A lone arginine stands on a loop at the site we are considering, in otherwise largely helical company: acidic side chains, histidines and small to medium nonpolar residues. It belongs to a DUF2383 domain-containing protein from an unclassified Rhodanobacter.

The target sequence, possibly one domain of that protein: MAPSLTDAICNPLIRRGIDLCRLYRHAARAVGEPGLRAVLDEDAQSLAVLVAELQHEVGLAGGTPRTHGSWRAALRCRMVDGMAHAATRRDHTWIHALAQDEAGLLRAFEHAIARLPAESARGLRRQLPRLRGIHLDMHDLDGAAQS

The starting design, a 94-residue minibinder: DREAEIRAYQRFKHILEFFEKFLENERSLESIRRLLENILRRLERRDPELYDELERRAKRAFSINDPDRLRRAVRDIIRELIEIIDELIRRLRR

A model of the two together, with the target as the first chain:
Amino acid sequence: MAPSLTDAICNPLIRRGIDLCRLYRHAARAVGEPGLRAVLDEDAQSLAVLVAELQHEVGLAGGTPRTHGSWRAALRCRMVDGMAHAATRRDHTWIHALAQDEAGLLRAFEHAIARLPAESARGLRRQLPRLRGIHLDMHDLDGAAQS
Amino acid sequence: DREAEIRAYQRFKHILEFFEKFLENERSLESIRRLLENILRRLERRDPELYDELERRAKRAFSINDPDRLRRAVRDIIRELIEIIDELIRRLRR
């Protein structure tokens, strides 16, 4: 029996979602502005829900859902934290890093959806409004920070 | 869903609060105008009727060529939006 195409595509996306959620949580603790902290905390929670829903779907399909992020993500958190401490504008450094990484995840979802049959892509497509909302907010915040 | 709508307005308010802080130190006409464009785009998506009410005032602000006057106009727009959002949240919580 061939392995589920959904499992083979979903688990790498789950891992990246875990990695991004970790980065958002770290950023929320590191930024100074309370309004920004609230937005980033909400994004971290939204990403945690995305991960949990995909993990659930992998399990329902008979697969073994990914539960851990990567060591690369831990390194990424440390690198951004170091750059933010060295920067004149700490919050802007975090916003820029988050905007890059969330855009990457959104693109990975869109790529995966384009390569799957419609029925197989349904769970991923359901997450697009969540990811696109985060993307629009980060684009707006990053644009302001670069002024 | 009423709670989802409250959360969406709270999120918009938090973004506006961040923009207000950013604006305090901004000196470039171009970056202040870009911030106003960002606010208006977000408002149009969130609340098109309120966007329609504010659009003419925003148009007048875009033609301001003095950075200090433009900053004050945009700050006043931000503060008014925050007040309106606070009132909308209070009504939704009733």
């Amino acid at each position: 029996m061939a392995p589920s195409l959904t499992d083979a595509i979903c688990n790498p996306l789950i891992r990246r979602g875990i990695d991004l959620c970790r980065l958002y949580r770290h950023a929320a603790r590191a930024v100074g502005e309370p309004g920004l902290r609230a937005v980033l905390d909400e994004d971290a929670q939204s990403l945690a829900v995305l991960v949990a829903e995909l993990q659930h779907e992998v399990g329902l399909a008979g697969g073994t859902p990914r539960t851990h992020g990567s060591w690369r993500a831990a390194l990424r958190c440390r690198m951004v934290d170091g750059m933010a401490h060295a920067a004149t504008r700490r919050d802007h450094t975090w916003i820029h890093a988050l905007a890059q990484d969330e855009a990457g995840l959104l693109r990975a979802f869109e790529h995966a959806i384009a390569r799957l049959p419609a029925e197989s892509a349904r769970g991923l497509r359901r997450q697009l409004p969540r990811l696109r909302g985060i993307h629009l907010d980060m684009h707006d915040l990053d644009g302001a920070a670069q002024s | 869903d009423r709670e989802a709508e409250i959360r969406a307005y709270q999120r918009f308010k938090h973004i506006l609060e961040f923009f207000e802080k950013f604006l305090e130190n901004e000196r470039s006409l171009e970056s202040i105008r870009r911030l106003l464009e960002n606010i208006l785009r977000r408002l149009e998506r969130r609340d098109p009727e309120l966007y329609d009410e504010l659009e003419r005032r925003a148009k007048r602000a875009f033609s301001i060529n003095d950075p200090d006057r433009l900053r004050r106009a945009v700050r006043d727009i931000i503060r008014e939006l925050i007040e309106i959002i606070d009132e909308l949240i209070r009504r939704l919580r009733r």

Every structure and binding outcome here is computed, and none is measured. Each step makes one or more replacements in the incumbent, the best binder so far, and is judged against it.

Is the F18L/F22I variant a poorer binder than the starting design?

Prediction: Yes, a poorer binder. Both replacements exchange an aromatic ring on the binder's first helix for a smaller aliphatic side chain. Neither design can be placed reliably on the target, so we have no contacts to explain the decline.

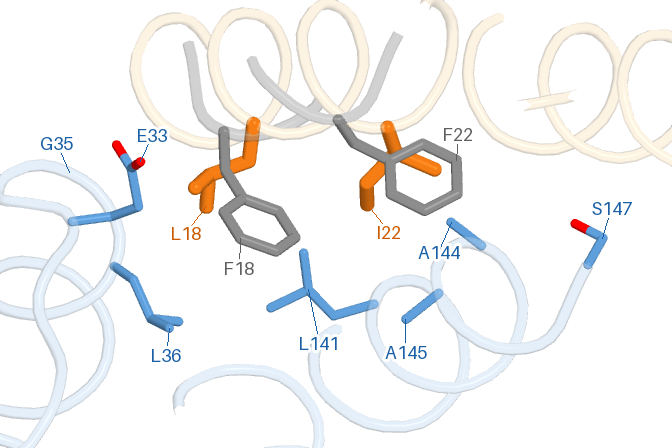
F18L/F22I near target E33, L36, L141 and A144, with old side chains gray, new ones orange and target residues blue, as in all the close-ups. These views use one predicted model apiece and draw its polar contacts as dashes; the text goes by what most predictions agree on, which may be fewer bonds.

How does F18G/E26A alter the way the binder recognises the target?

Prediction: Recognition worsens. The binder loses a ring from its first helix and a charge from the following loop. Glycine also tends to loosen a helix, but with the placement still uncertain, that is only a possible cause.

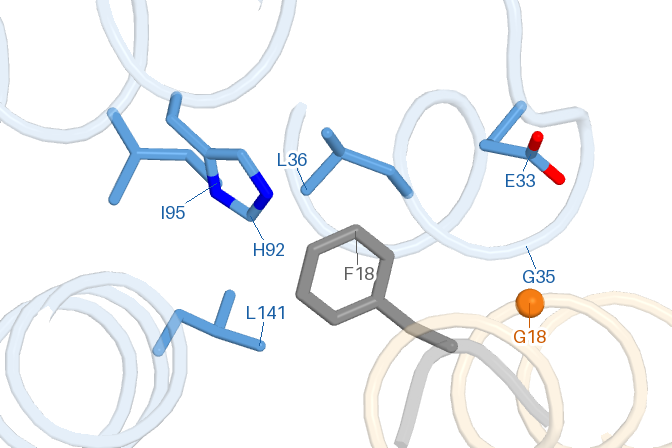
F18G with target E33, L36, H92, I95 and L141.

Can we make H14G without worrying about losing binding?

Prediction: No, binding likely drops. A histidine on the first helix gives way to a residue with no side chain. There is no dependable interface to inspect before or after.

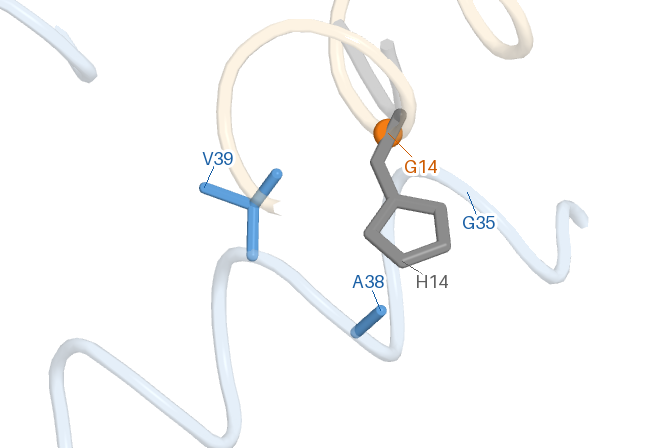
H14G with target G35, A38 and V39.

Is R7G bad news for binding?

Prediction: Yes, binding suffers. This replacement removes a positive charge early in the first helix. The model again leaves the docking unresolved, so we cannot point to a lost partner.

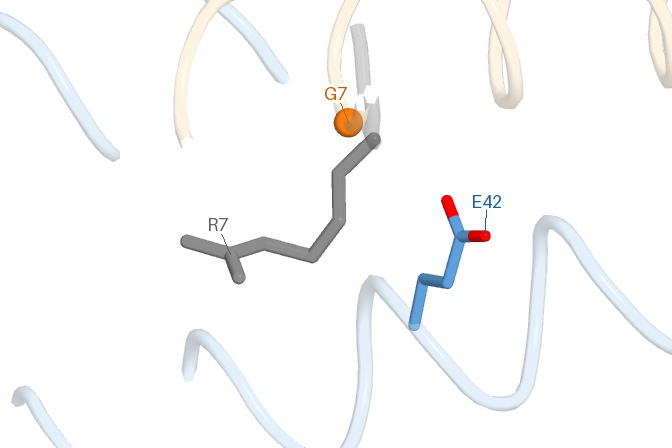
R7G beside target E42.

Does R42Y bring about stronger binding than the incumbent's?

Prediction: No, binding weakens. A flexible, positive side chain on the binder's second helix becomes a neutral aromatic one. Charge could matter against so acidic a surface, though neither complex is defined well enough to tell. The starting design remains the incumbent.

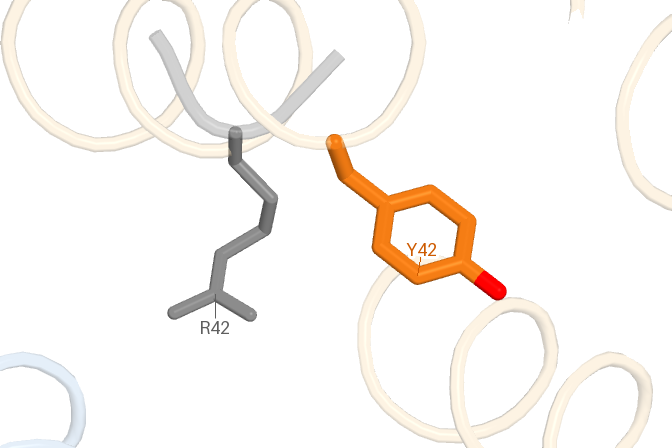
R42Y, with the old binder laid onto the new pose and no target residue close enough to draw.

Is the F22E variant a poorer binder than the incumbent?

Prediction: No, it is a better binder, and the complex now takes a definite shape. The new glutamate, late in the first helix, forms a salt bridge with target R89, the loop arginine. It also lies against target H92 and hydrogen-bonds to it. We can infer that these polar neighbours suit a carboxylate better than they suit phenylalanine or the isoleucine tried earlier. F22E is carried forward.

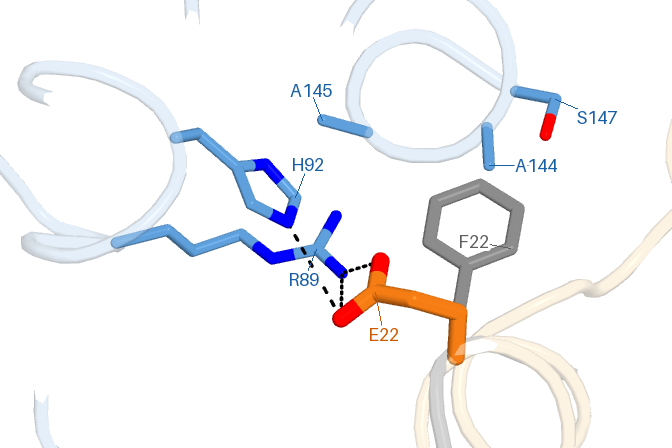
F22E with target R89, H92, A144, A145 and S147.

How does L35V alter recognition of the target?

Prediction: Recognition worsens. Binder L35, on the second helix, only grazes target A144, yet with valine the docking becomes uncertain again. So light a contact hardly explains this. Valine is shorter and less comfortable in a helix, and may support the binder's own fold less well. Leucine stays.

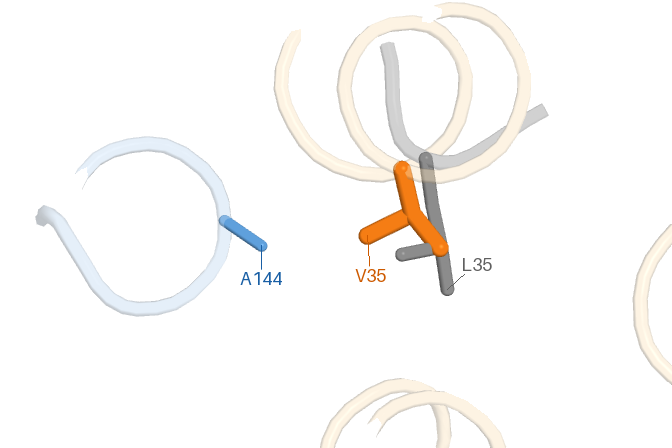
L35V beside target A144.

Can we make E22P/R45Y without putting binding at risk?

Prediction: No, binding likely drops sharply, and no reliable complex remains. In the incumbent, binder E22 engages target R89 and H92, while binder R45, on the second helix, rests on target L136 and pairs with D140. Both replacements remove a charge, and proline also disrupts helical hydrogen bonding. Either could contribute, and neither is kept.

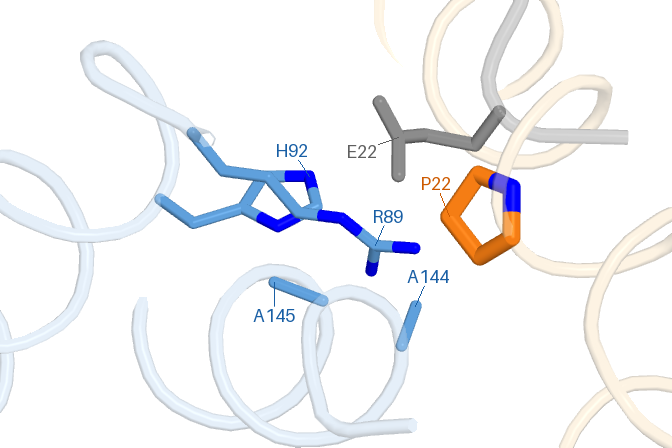
E22P with target R89, H92, A144 and A145.

Does H14G/N25R/N38I spell trouble for binding?

Prediction: No, good news: binding rises greatly. On the first helix, H14 lay against target G35 and A38, whereas glycine lightly brushes target G35, L36 and V39. In the binder's loop, N25 rested on target R89. Arginine keeps that contact despite the like charges, adds target H92, and hydrogen-bonds to the backbone of target A144, A145 and S147. On the second helix, I38 still sits against target D140 but gives up the asparagine's hydrogen bond to its backbone.

Perhaps glycine lets the helices approach while arginine secures the target's tail, but we cannot divide the credit. Notice that H14G alone was unfavourable in the starting design, so context seems to matter. All three replacements join the incumbent.

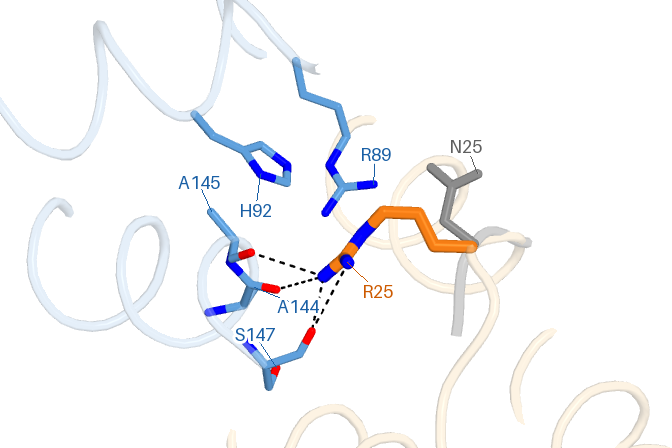
N25R with target R89, H92, A144, A145 and S147.

Does I15R/R27K bring about stronger binding than the incumbent's?

Prediction: No, binding weakens greatly. I15, on the first helix, skims target V39, D137 and L141. Arginine there leans on V39 and gains a salt bridge with D137, but binder R11 loses its own bridge to that aspartate. In the loop, R27 hydrogen-bonds to the backbone of target A144 and touches S147; lysine bonds to the backbone of A144 and Q146 instead. Meanwhile, binder E22 leaves target H92 and touches A145. The new salt bridge seems to come at the expense of established contacts, and we keep the incumbent.

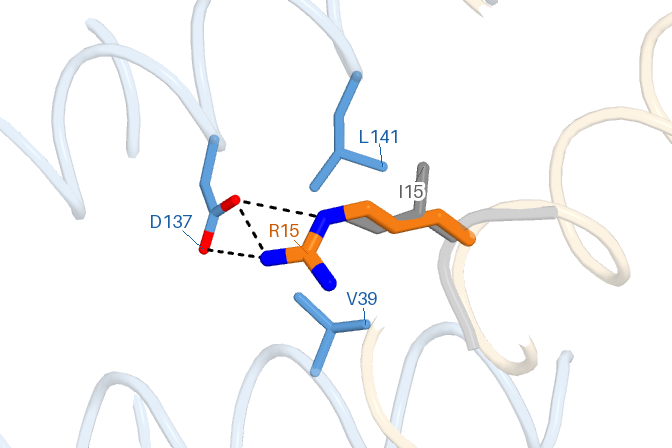
I15R with target V39, D137 and L141.

Is the F18Y/R27L variant a poorer binder than the incumbent?

Prediction: Yes, a poorer binder. Binder F18 nestles among target E33, L36, I95 and L141, and tyrosine keeps those neighbours, although its hydroxyl may be unwelcome in a mostly nonpolar patch. Leucine at binder position 27 cannot donate a side-chain hydrogen bond, and it loses its hold on the target. Binder I38 gains contact with target A144, but binder E22 again parts from target H92. The lost polar contacts are a plausible cause, and both replacements are dropped.

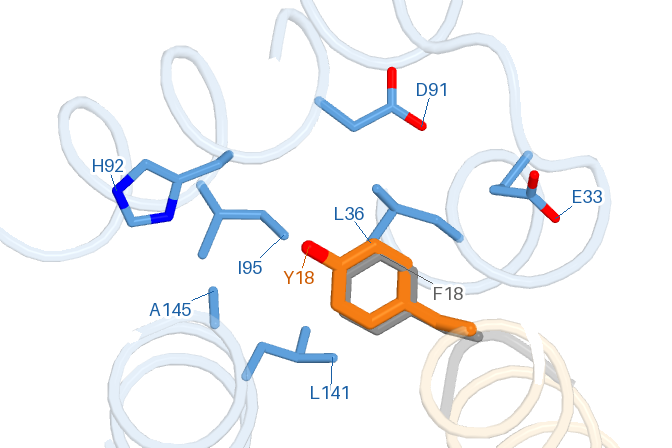
F18Y with target E33, L36, H92, I95 and L141.

What does R11E/F19N do to recognition of the target?

Prediction: Recognition worsens severely, and the binder no longer has a dependable position. Both residues are on the first helix. R11 lies over target V39 and forms salt bridges with target E42, D43 and D137, so glutamate would bring negative charge into an acidic cluster. F19 covers target D140 and A144, which a small, polar asparagine would do less well. Both are credible liabilities, and the incumbent stands.

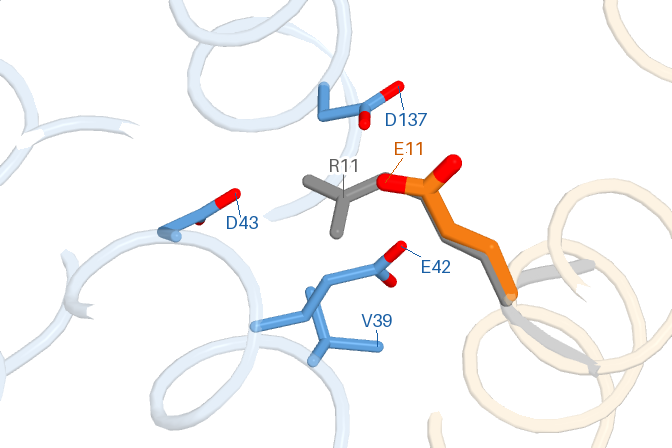
R11E laid onto the earlier design's pose, with target V39, E42, D43 and D137.

Can we make L43S/E55I without worrying about losing binding?

Prediction: Yes, binding should improve. Binder positions 43 and 55, on the second and third helices, have no lasting contact with the target before or after. The interface therefore offers no explanation, though an effect on the binder's own fold is possible. Both are carried forward.

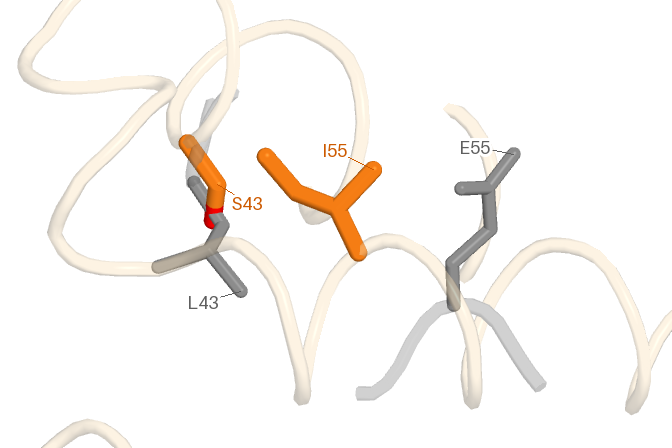
L43S/E55I, with no target residue close enough to draw.

Is R7S/R45H bad news for binding?

Prediction: No, binding rises. Binder R7 merely rested against target E42, while serine hydrogen-bonds to it. Binder R45 by now only brushes target L136, and histidine makes no lasting contact. Elsewhere, binder I15 settles against target L141, and binder R34 moves its hydrogen bond from the backbone of target Q146 to S147. Serine offers a hydroxyl that the earlier glycine lacked, which may help, but its effect is not isolated. The pair enters the incumbent.

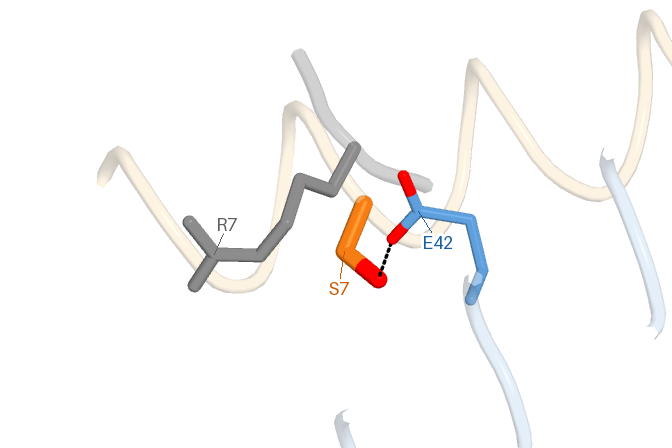
R7S beside target E42.

Does E17I bring about stronger binding than the incumbent's?

Prediction: No, binding roughly matches it. Glutamate on the first helix just reaches target G35, and isoleucine sits more fully against it. Extra contact with a glycine apparently buys little, so E17 stays.

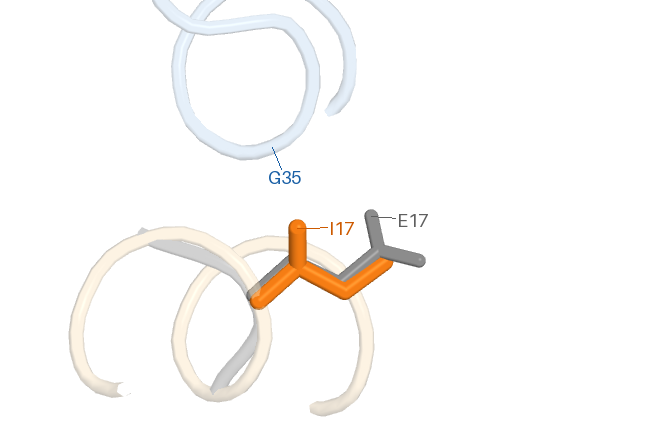
E17I beside target G35.

Is the R11H/E17T/R27Y variant a poorer binder than the incumbent?

Prediction: Yes, a much poorer one. Binder H11 touches target V39 and hydrogen-bonds to E42 and D137, but the arginine's salt bridges with target D43 and D137 are gone. Binder T17 lies against target G35, much as isoleucine did. Binder Y27 loses the bond to the backbone of target A144. Binder F19 gains contact with target D140, while binder I15 slips off target D137 and L141. A mostly neutral histidine is probably a weak substitute among acids, though the loop replacement may cost as well. None is kept.

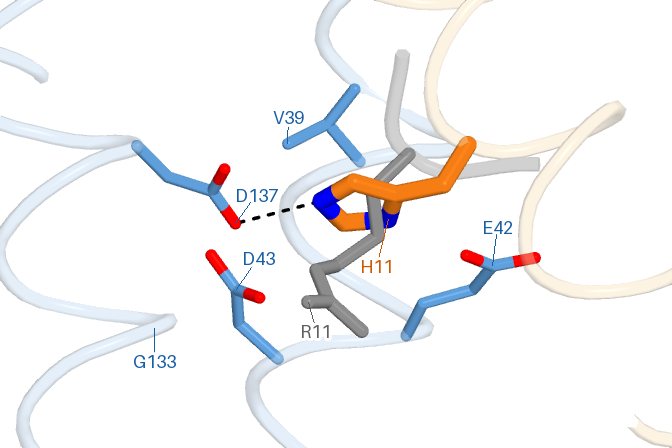
R11H with target V39, E42, D43 and D137.

How does E20A/D68E alter the way the binder recognises the target?

Prediction: Recognition is essentially unchanged. These positions, on the binder's first and fourth helices, stay clear of the target in both designs, which fits the neutral result. The incumbent is retained.

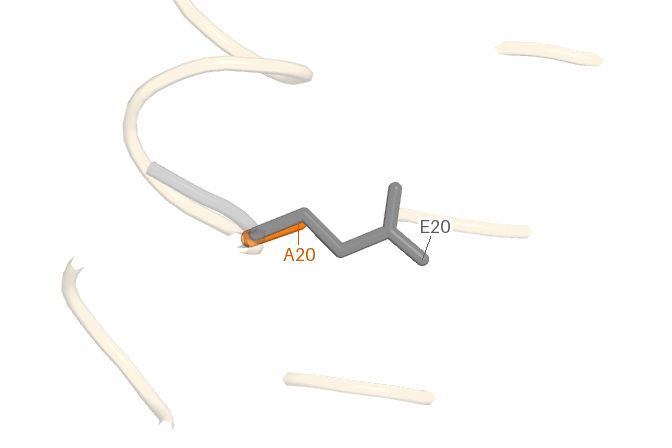
E20A, with no target residue close enough to draw.

The best design overall is thus R7S/H14G/F22E/N25R/N38I/L43S/R45H/E55I. It is predicted to bind far better than the starting design, through a confidently modelled interface.

Its sequence: DREAEISAYQRFKGILEFFEKELERERSLESIRRLLEIILRRSEHRDPELYDELIRRAKRAFSINDPDRLRRAVRDIIRELIEIIDELIRRLRR

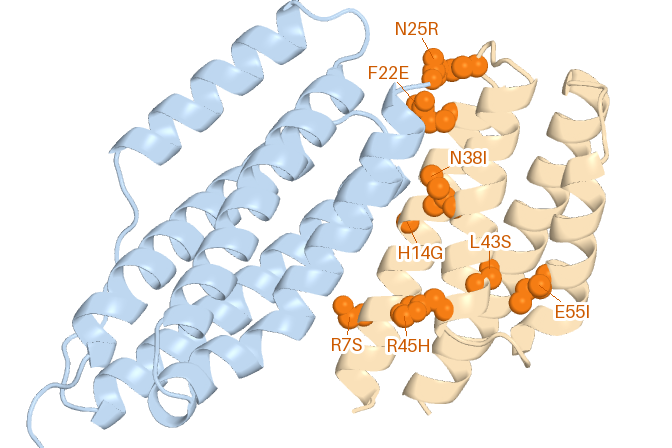
The whole final complex, with the target pale blue, the binder pale orange and side chains that differ from the start as orange spheres.

So what does this target want? The predictions favor positive charge facing its acids: binder R11 pairs with target D43 and D137, binder R41 with D140, and binder R42 with D137 and D140. Alongside, binder S7 offers a small hydrogen-bond donor to target E42.

They favor nonpolar side chains in the middle, with binder F18 among target L36, I95 and L141, binder I15 against L141, and binder F19 and L35 on A144. The best design also has no side chain at position 14, and isoleucine at 38 over target D140.

Near the target's loop arginine, they favor glutamate at binder position 22, the only lone replacement to improve predicted binding, which in the final model hydrogen-bonds to target H92. Binder R25 lies against target R89 despite the shared charge. The target's tail takes hydrogen-bond donors, with binder R27 reaching the backbone of A144, and binder S31 and R34 reaching S147.

As for what to avoid, the predictions disfavor valine at binder position 35 and, in the starting design, tyrosine at 42 or glycine at 7. With less certainty, because these replacements came in groups, they argue against giving up R11, R27, F18 or F19, adding a competing arginine at 15, or putting proline at 22.